The target is an acyltransferase from Gammaproteobacteria, possibly a single domain of the full protein. The site is a patch of strands with neighbouring loops and a stretch of helix, and the binder is a nanobody of 114 residues.

Target sequence: MSIQNLAPLLVVGESTGSINLDGAEDFHAALSSMVGQAQSTVMLFTQELDPELYDQAEFIKAVSDTARSNKRCEIHILICNSSKVARSGHRLIELQKRLSSAIKIHNIPDTEPANNGEFVIVDGIAITHRFSMGFMQGSCEFKSPSEAQKKARYFDRVWRASSPCQEFRRLGI

Starting nanobody: QVQLQESGGGLVQAGGSLRLSCAASGSDGIIEVMGWYRQAPGKQREFVAISYEGRTNLAGSVKGRFTISRDNAKNTVYLQMNSLEPEDTAVYYCNVVENFIEYWGQGTQVTVSA

Predicted starting complex, target first:
């Protein structure tokens, strides 16, 4: 049974088992369901904020609803290369500007070793992971506290060394 | 730092079988993801099979014909390809992910004749 059929039934912190994600639609279903259930944290580690993953109506709605309806949920985004989306635009960046108290976007520091990580962690217990840059294969687990906490500790370390993303300043300055 | 060596490619008639191997050396830790991608002439590289945390995923076009397995003691991933079709003709690339760093092999040619 595909994640697209399962996503309405999966519950963060309760539903066990790894689900293979194959193609963009599987990622959209997993990401929107998982983020829409966030109660405390969303950690998004991304290379370029790939529009095929994150500039999608259902994902943007899930982030917006979570940020608006749950004031205690912190949505932190670490991005390796912000220049593409800063120039082309991205609805998540537009949303962050309106909800800046809940949504923070930081650049990964230059001192951090290069990597191809692409993952989302919800409440330190659920994780969606894309395996390889440029390909839409990965996995999600709605309850994987050991793996999610491991990647969350990595995210926190990088976050503490990161700085707010300046690529979104006014053009023409 | 991780180096990948693919082997096992070659020419085979339709309906035949081949087994690809990819050995990873120079790893400092646990390799999380090992997998196979392929690129036919004039096409984009596409997903074939992945092994992640004891789980496997295969592209729909190869399900039932291909099997992926790995030997963690040797850091080696295998692709067993059965019932090969001319459409499987491609360069097959090994892909490995360790601590979010991707490594790619140089590729091994598989040619399936009618």
């Amino acid at each position: 049974m595909s994640i697209q059929n399962l996503a309405p039934l999966l519950v963060v912190g309760e539903s066990t088992g790894s689900i293979n994600l194959d193609g963009a639609e599987d990622f959209h279903a997993a990401l929107s369901s998982m983020v829409g259930q966030a109660q405390s944290t969303v950690m998004l580690f991304t290379q370029e904020l790939d529009p095929e993953l994150y500039d999608q109506a259902e994902f943007i709605k899930a982030v917006s609803d979570t940020a608006r309806s749950n004031k205690r949920c912190e949505i932190h985004i670490l991005i390796c290369n912000s220049s593409k989306v800063a120039r082309s635009g991205h609805r998540l960046i537009e949303l962050q500007k309106r909800l800046s108290s809940a949504i923070k976007i930081h650049n990964i520091p230059d001192t951090e070793p290069a990597n191809n990580g692409e993952f989302v962690i919800v409440d330190g217990i659920a994780i969606t992971h894309r395996f390889s840059m440029g390909f839409m294969q990965g996995s999600c687990e709605f309850k994987s506290p050991s793996e999610a906490q491991k990647k969350a500790r990595y995210f926190d370390r990088v976050w503490r060394a990161s700085s707010p993303c300046q690529e979104f300043r006014r053009l023409g300055i | 730092q991780v180096q990948l060596q693919e082997s096992g490619g070659g020419l085979v008639q339709a309906g035949g079988s081949l087994r690809l191997s990819c050995a990873a050396s120079g790893s400092d830790g646990i390799i999380e993801v090992m997998g196979w991608y392929r690129q036919a002439p004039g096409k984009q590289r596409e997903f074939v099979a992945i092994s992640y945390e004891g789980r496997t995923n295969l592209a729909g076009s190869v399900k039932g014909r291909f099997t992926i397995s790995r030997d963690n003691a040797k850091n080696t991933v295998y692709l067993q390809m059965n019932s090969l079709e001319p459409e499987d003709t491609a360069v097959y690339y090994c892909n490995v992910v360790e601590n979010f760093i991707e490594y790619w092999g140089q590729g091994t040619q598989v040619t399936v004749s009618a």

Nothing here has been assayed: the structures and all effects on binding are a model's predictions. Residues are numbered sequentially along each chain, not by an antibody scheme.

At the start, the binder's Val33, Ile50 and Tyr52 gather around target Phe131, while its framework residues Tyr37, Arg45 and Trp104 meet target Phe135. CDR2 also reaches target Ser18 and Asn20, and CDR3 lies against the loop containing target Asn116. Each mutant is made from, and compared with, the running best, initially this design.

What happens with N57E+F100Q? The mutant is predicted to bind far more weakly, and the model cannot place it reliably. Binder Asn57 in CDR2 had rested against target Asn20. Phe100 in CDR3 had been nestled among target Asn115, Gly117, Phe119, Lys151 and Tyr154, with a backbone hydrogen bond to Asn116. Losing that ring is a plausible cause, though the pair cannot establish it.

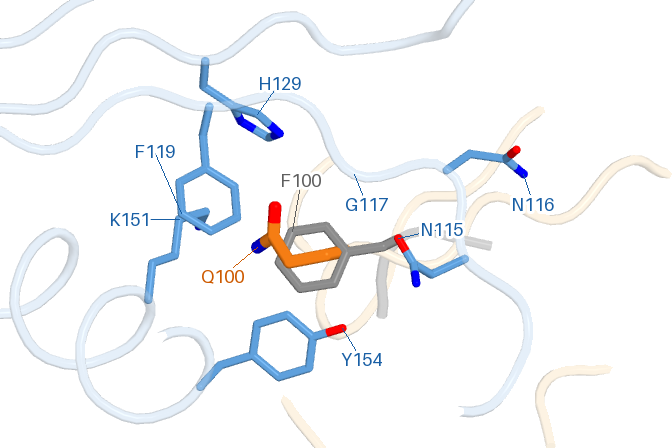
F100Q near target Asn115, Phe119, Lys151 and Tyr154, with the old side chain gray, the new one orange and target residues blue. In every panel, a dashed line is a polar contact in that particular model; a bond that most other predictions lack is treated as absent in the text.

How does Y52H+I101V fare? It is predicted to bind more tightly and becomes the running best. In CDR2, His52 keeps the tyrosine's contact with target Phe131 but leaves Ser139. In CDR3, Val101 settles against target Asn115, which isoleucine only grazed. Binder Tyr37 and Asn95 also gain hydrogen bonds to target Ser132. Smaller side chains may let the nanobody seat better, but neither substitution can be credited alone.

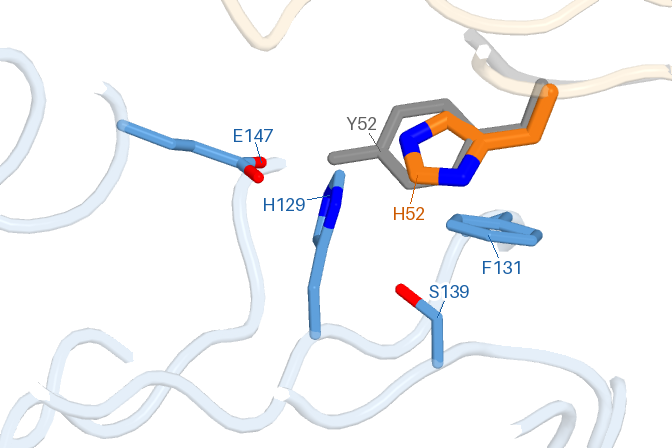
Y52H with target His129, Phe131, Ser139 and Glu147.

What does F100S do? Predicted binding weakens. Serine still touches target Phe119 and makes a backbone hydrogen bond to Gly117 in place of Asn116, but it no longer reaches Asn115, Lys151 or Tyr154. The Tyr37 and Asn95 bonds to target Ser132 also disappear. Serine is probably too small for the space the ring filled.

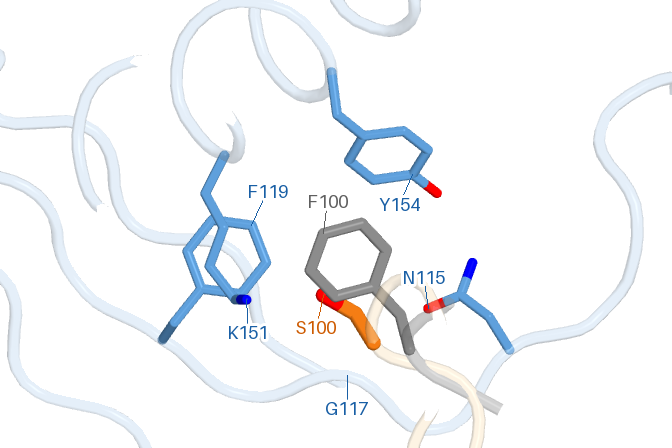
F100S with target Asn115, Gly117, Phe119, Lys151 and Tyr154.

And H52F? This mutant is predicted to bind much more weakly, with no dependable placement. Histidine lay against target Phe131, which might seem a natural partner for another phenylalanine. Yet both histidine and the original tyrosine have a polar group that phenylalanine lacks, so polarity may matter here. The contacts do not settle it.

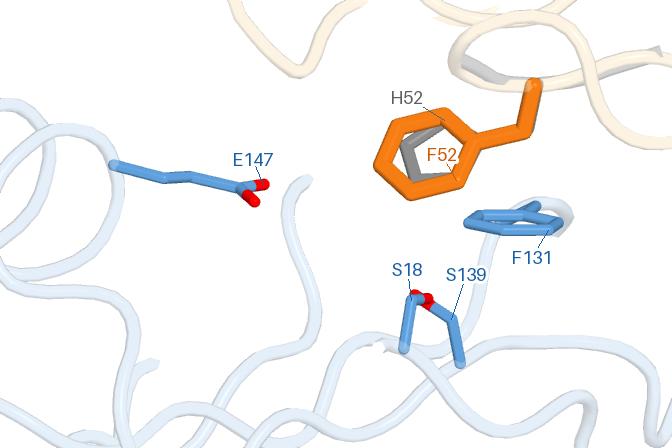
H52F laid onto the earlier design's pose, with target Ser18, Phe131, Ser139 and Glu147.

What about F100Q by itself? Binding is predicted to be far weaker, and no reliable complex emerges. This substitution could therefore account for the N57E+F100Q result, although the background differs. Glutamine is longer than serine, but its flexible, polar side chain is presumably a poor replacement for a flat hydrophobic ring between target Phe119 and Tyr154.

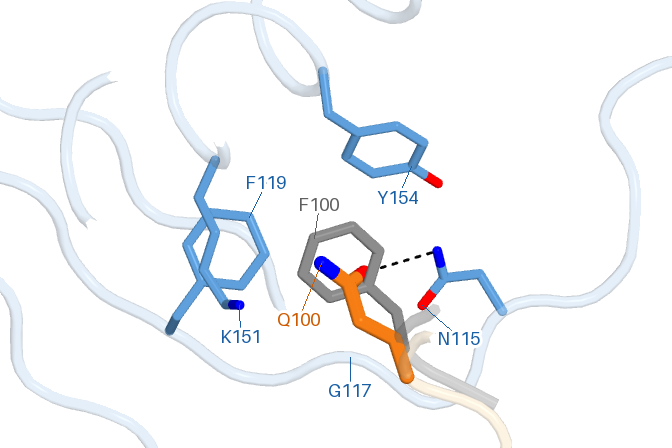
F100Q among target Asn115, Gly117, Phe119, Lys151 and Tyr154.

Where does F100Y+E102Q lead? It is predicted to bind far more weakly, and its position on the target is uncertain. Tyrosine adds a hydroxyl to the ring at 100. Glutamine removes the charge from Glu102 in CDR3, which touched target Asn116 and hydrogen-bonded to Ser132 and the Met133 backbone. Either change could be responsible.

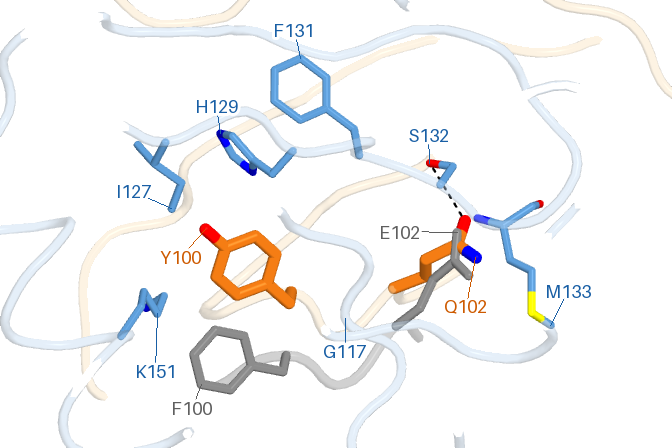
F100Y+E102Q with target residues including His129, Ser132, Met133 and Lys151.

What comes of E32L+N57D? Much weaker binding is predicted, again without a trustworthy arrangement. Glu32 in CDR1 formed a salt bridge with target Lys151, which leucine cannot make. Asn57 only brushed target Asn20, Asp22 and Gln137, and aspartate would bring a negative charge near Asp22. Both changes look electrostatically unfavourable, but their shares are unknown.

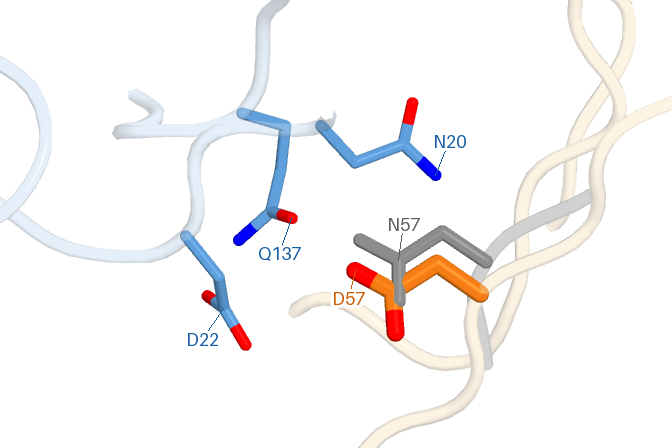
N57D with target Asn20, Asp22 and Gln137.

How about E32P+T56Q? This pair is predicted to bind far more weakly and cannot be placed with confidence. Proline removes the salt bridge to target Lys151 and may distort CDR1. Thr56 in CDR2 made a backbone hydrogen bond to target Asn20, which glutamine could in principle keep. Suspicion falls on losing Glu32, though that change is not isolated.

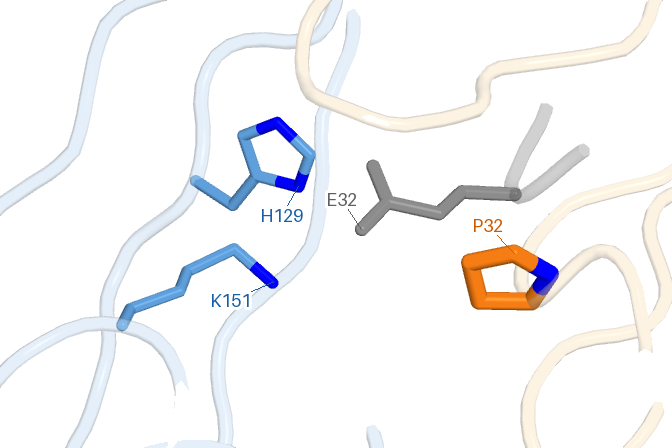
E32P with target His129 and Lys151.

What is the effect of E53L+V101T? The mutant is predicted to bind more weakly. Glu53 in CDR2 sat near the like charges of target Glu141 and Glu147; leucine removes that repulsion but only skims Glu141. Thr101 trades valine's firm contact with target Asn115 for glancing ones along residues 114 to 116, and binder Tyr37 loses its bond to target Ser132. Any electrostatic relief seems outweighed by a looser fit.

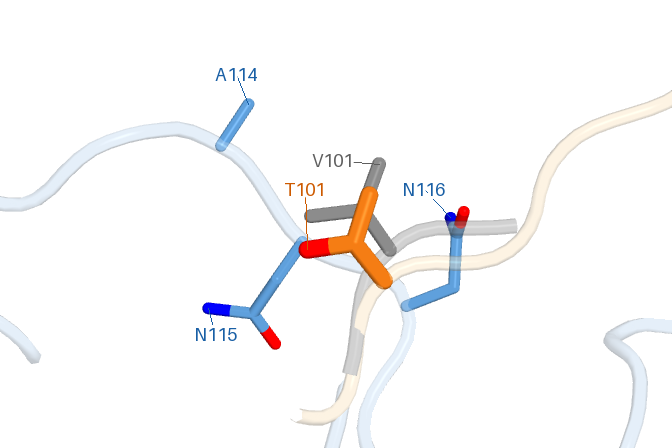
V101T with target Ala114, Asn115 and Asn116.

What does R55Q bring? Predicted binding tightens, and this becomes the running best. Arg55 in CDR2 began with a salt bridge to target Glu141, but by this stage it only leans on Ser18, as glutamine also does. An unpaired charge may have been a liability. The contacts offer no clear explanation, especially as binder Tyr37 loses its bond to target Ser132.

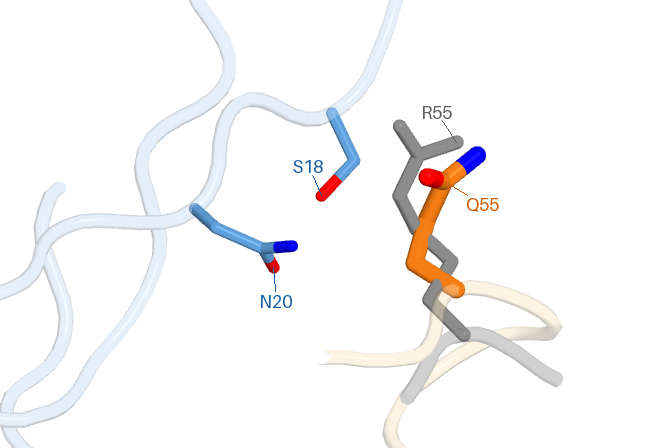
R55Q with target Ser18 and Asn20.

How does N57R+F100Y compare? It is predicted to bind much more weakly. Arg57 keeps contact with target Asn20 and adds Asp22. Tyr100 keeps target Phe119 and Lys151 but shifts toward Ile127, His129 and Glu147, abandoning Asn115, Gly117, Tyr154 and the backbone bond to Asn116. The hydroxyl may be displacing the ring, although arginine could also contribute to the loss.

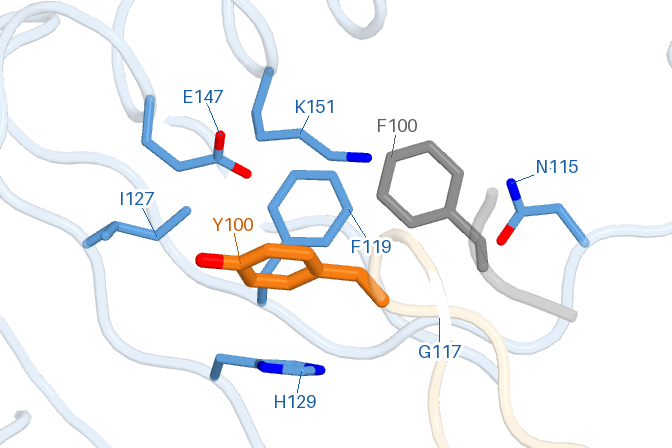
F100Y with target residues including Phe119, Ile127, His129, Glu147 and Lys151.

What follows from I50V? The mutant is predicted to bind more tightly and takes over as the running best. In CDR2, valine keeps isoleucine's contact with target Phe131 and gives up Gln137, while binder Asn57 gains a hydrogen bond to target Asp22. Trimming one carbon may let CDR2 settle closer without sacrificing the hydrophobic contact.

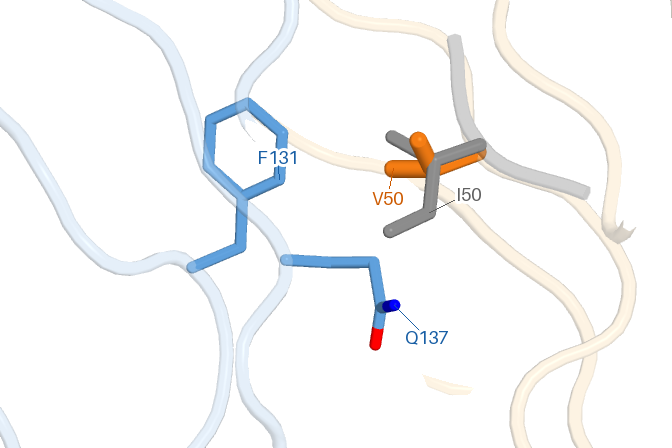
I50V with target Phe131 and Gln137.

What happens with N57F+E98Y? Predicted binding is far weaker. Phe57 gives up the hydrogen bond to target Asp22 and lies across Asn20, Asp22 and Gln137. Position 98 in CDR3 has no lasting target contact with either side chain, yet nearby Glu102 loses its bond to the backbone of target Met133.

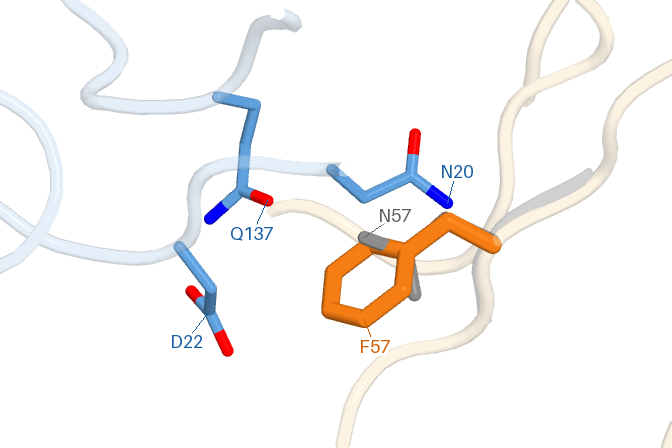
N57F with target Asn20, Asp22 and Gln137.

And N57F alone? Predicted binding is essentially unchanged, so the running best stays. The ring covers target Asn20, Leu21, Asp22 and Gln137, perhaps just offsetting the lost hydrogen bond and binder Val101's lost contact with target Asn115. This points to E98Y as the cause of the previous drop, possibly through the shape of CDR3.

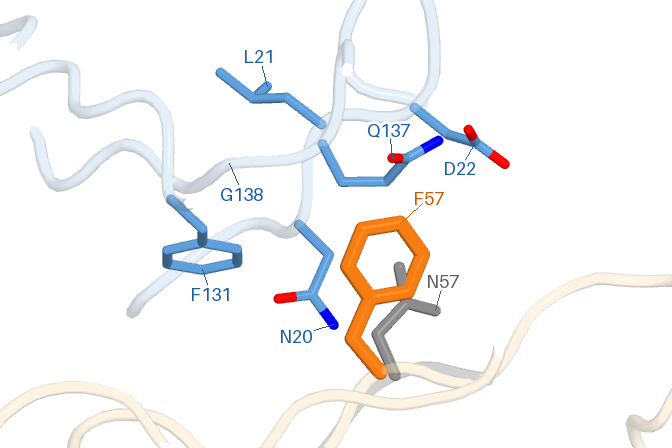
N57F with target Asn20, Leu21, Asp22, Phe131 and Gln137.

What does E102Q do on its own? It is predicted to bind more weakly. Glutamine keeps the hydrogen bonds to target Asn116, Ser132 and Met133 and adds side-chain contact with Met133, while binder Asn95 bonds to Ser132. Those contacts do not explain the loss. A charged carboxylate may simply accept hydrogen bonds more strongly than an amide.

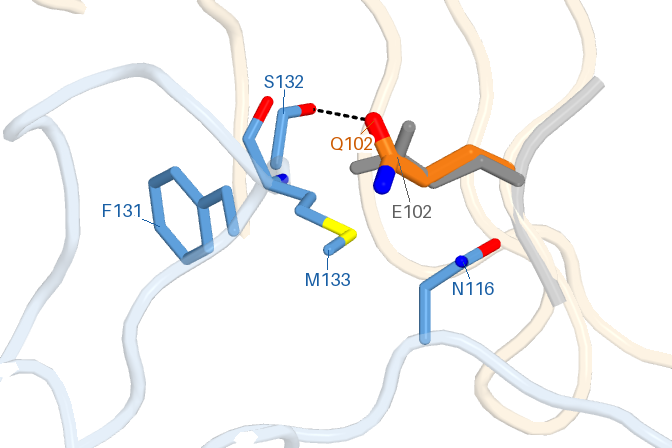
E102Q with target Asn116, Phe131, Ser132 and Met133.

How does E53N+N57F turn out? Tighter binding is predicted, making this the running best. Asn53 replaces repulsion near target Glu141 and Glu147 with a hydrogen bond to Glu147. Phe57 spans target Asn20, Leu21, Asp22, Gln137 and now Phe131, and binder His52 gains contact with target His129. Since N57F alone changed little, E53N appears to make the difference, at least alongside Phe57. Unlike leucine, asparagine can donate a hydrogen bond to the acidic patch.

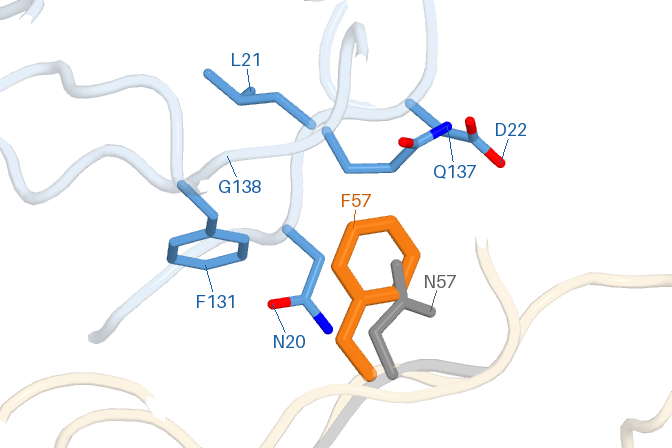
N57F with target residues including Asn20, Leu21, Asp22, Phe131 and Gln137.

What about Q55W+T56K? The mutant is predicted to bind far more weakly. Trp55 still touches target Ser18, and Lys56 keeps the backbone bond to Asn20. Elsewhere, binder His52 loses target His129 and binder Val101 loses target Asn115. The added bulk or charge in CDR2 may shift the whole nanobody, but the two substitutions cannot be separated.

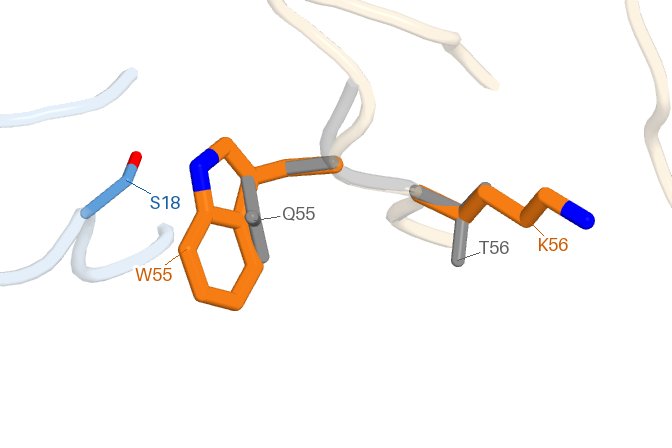
Q55W+T56K beside target Ser18.

The best design overall carries I50V+Y52H+E53N+R55Q+N57F+I101V. It is predicted to bind far more tightly than the starting nanobody, and its modelled interface is confident.

Final nanobody: QVQLQESGGGLVQAGGSLRLSCAASGSDGIIEVMGWYRQAPGKQREFVAVSHNGQTFLAGSVKGRFTISRDNAKNTVYLQMNSLEPEDTAVYYCNVVENFVEYWGQGTQVTVSA

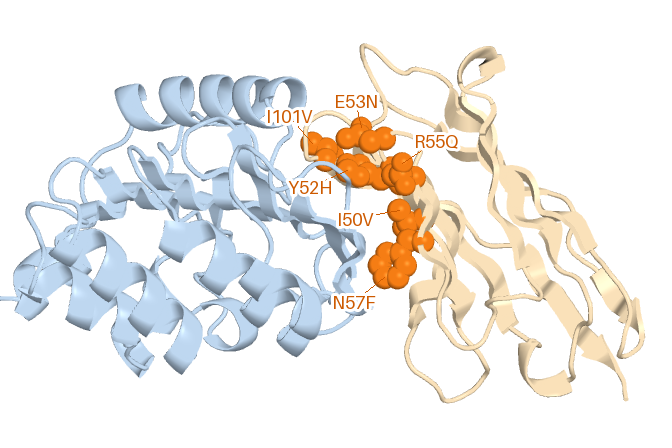
The final complex, with the target pale blue, the binder pale orange and side chains that differ from the start as orange spheres.

So what does this target want from a binder? The predictions favor phenylalanine at binder position 100, between target Phe119, Lys151 and Tyr154, supported by Val101 against target Asn115 and a charged Glu102 at target Ser132 and Met133. Around target Phe131 they favor compact hydrophobic residues at 33 and 50 and histidine at 52, with framework Tyr37, Arg45 and Trp104 retained against target Phe135. Elsewhere in CDR2 they favor a neutral hydrogen-bond donor at 53 facing target Glu147, glutamine at 55 and the backbone bond from Thr56 to target Asn20, while 57 accommodates asparagine or phenylalanine.

They argue against serine or glutamine at 100, phenylalanine at 52, glutamine at 102 and tyrosine at 98. On the less certain evidence of paired substitutions, they also discourage tyrosine at 100, replacing Glu32, a charge at 57, and larger side chains at 55 and 56.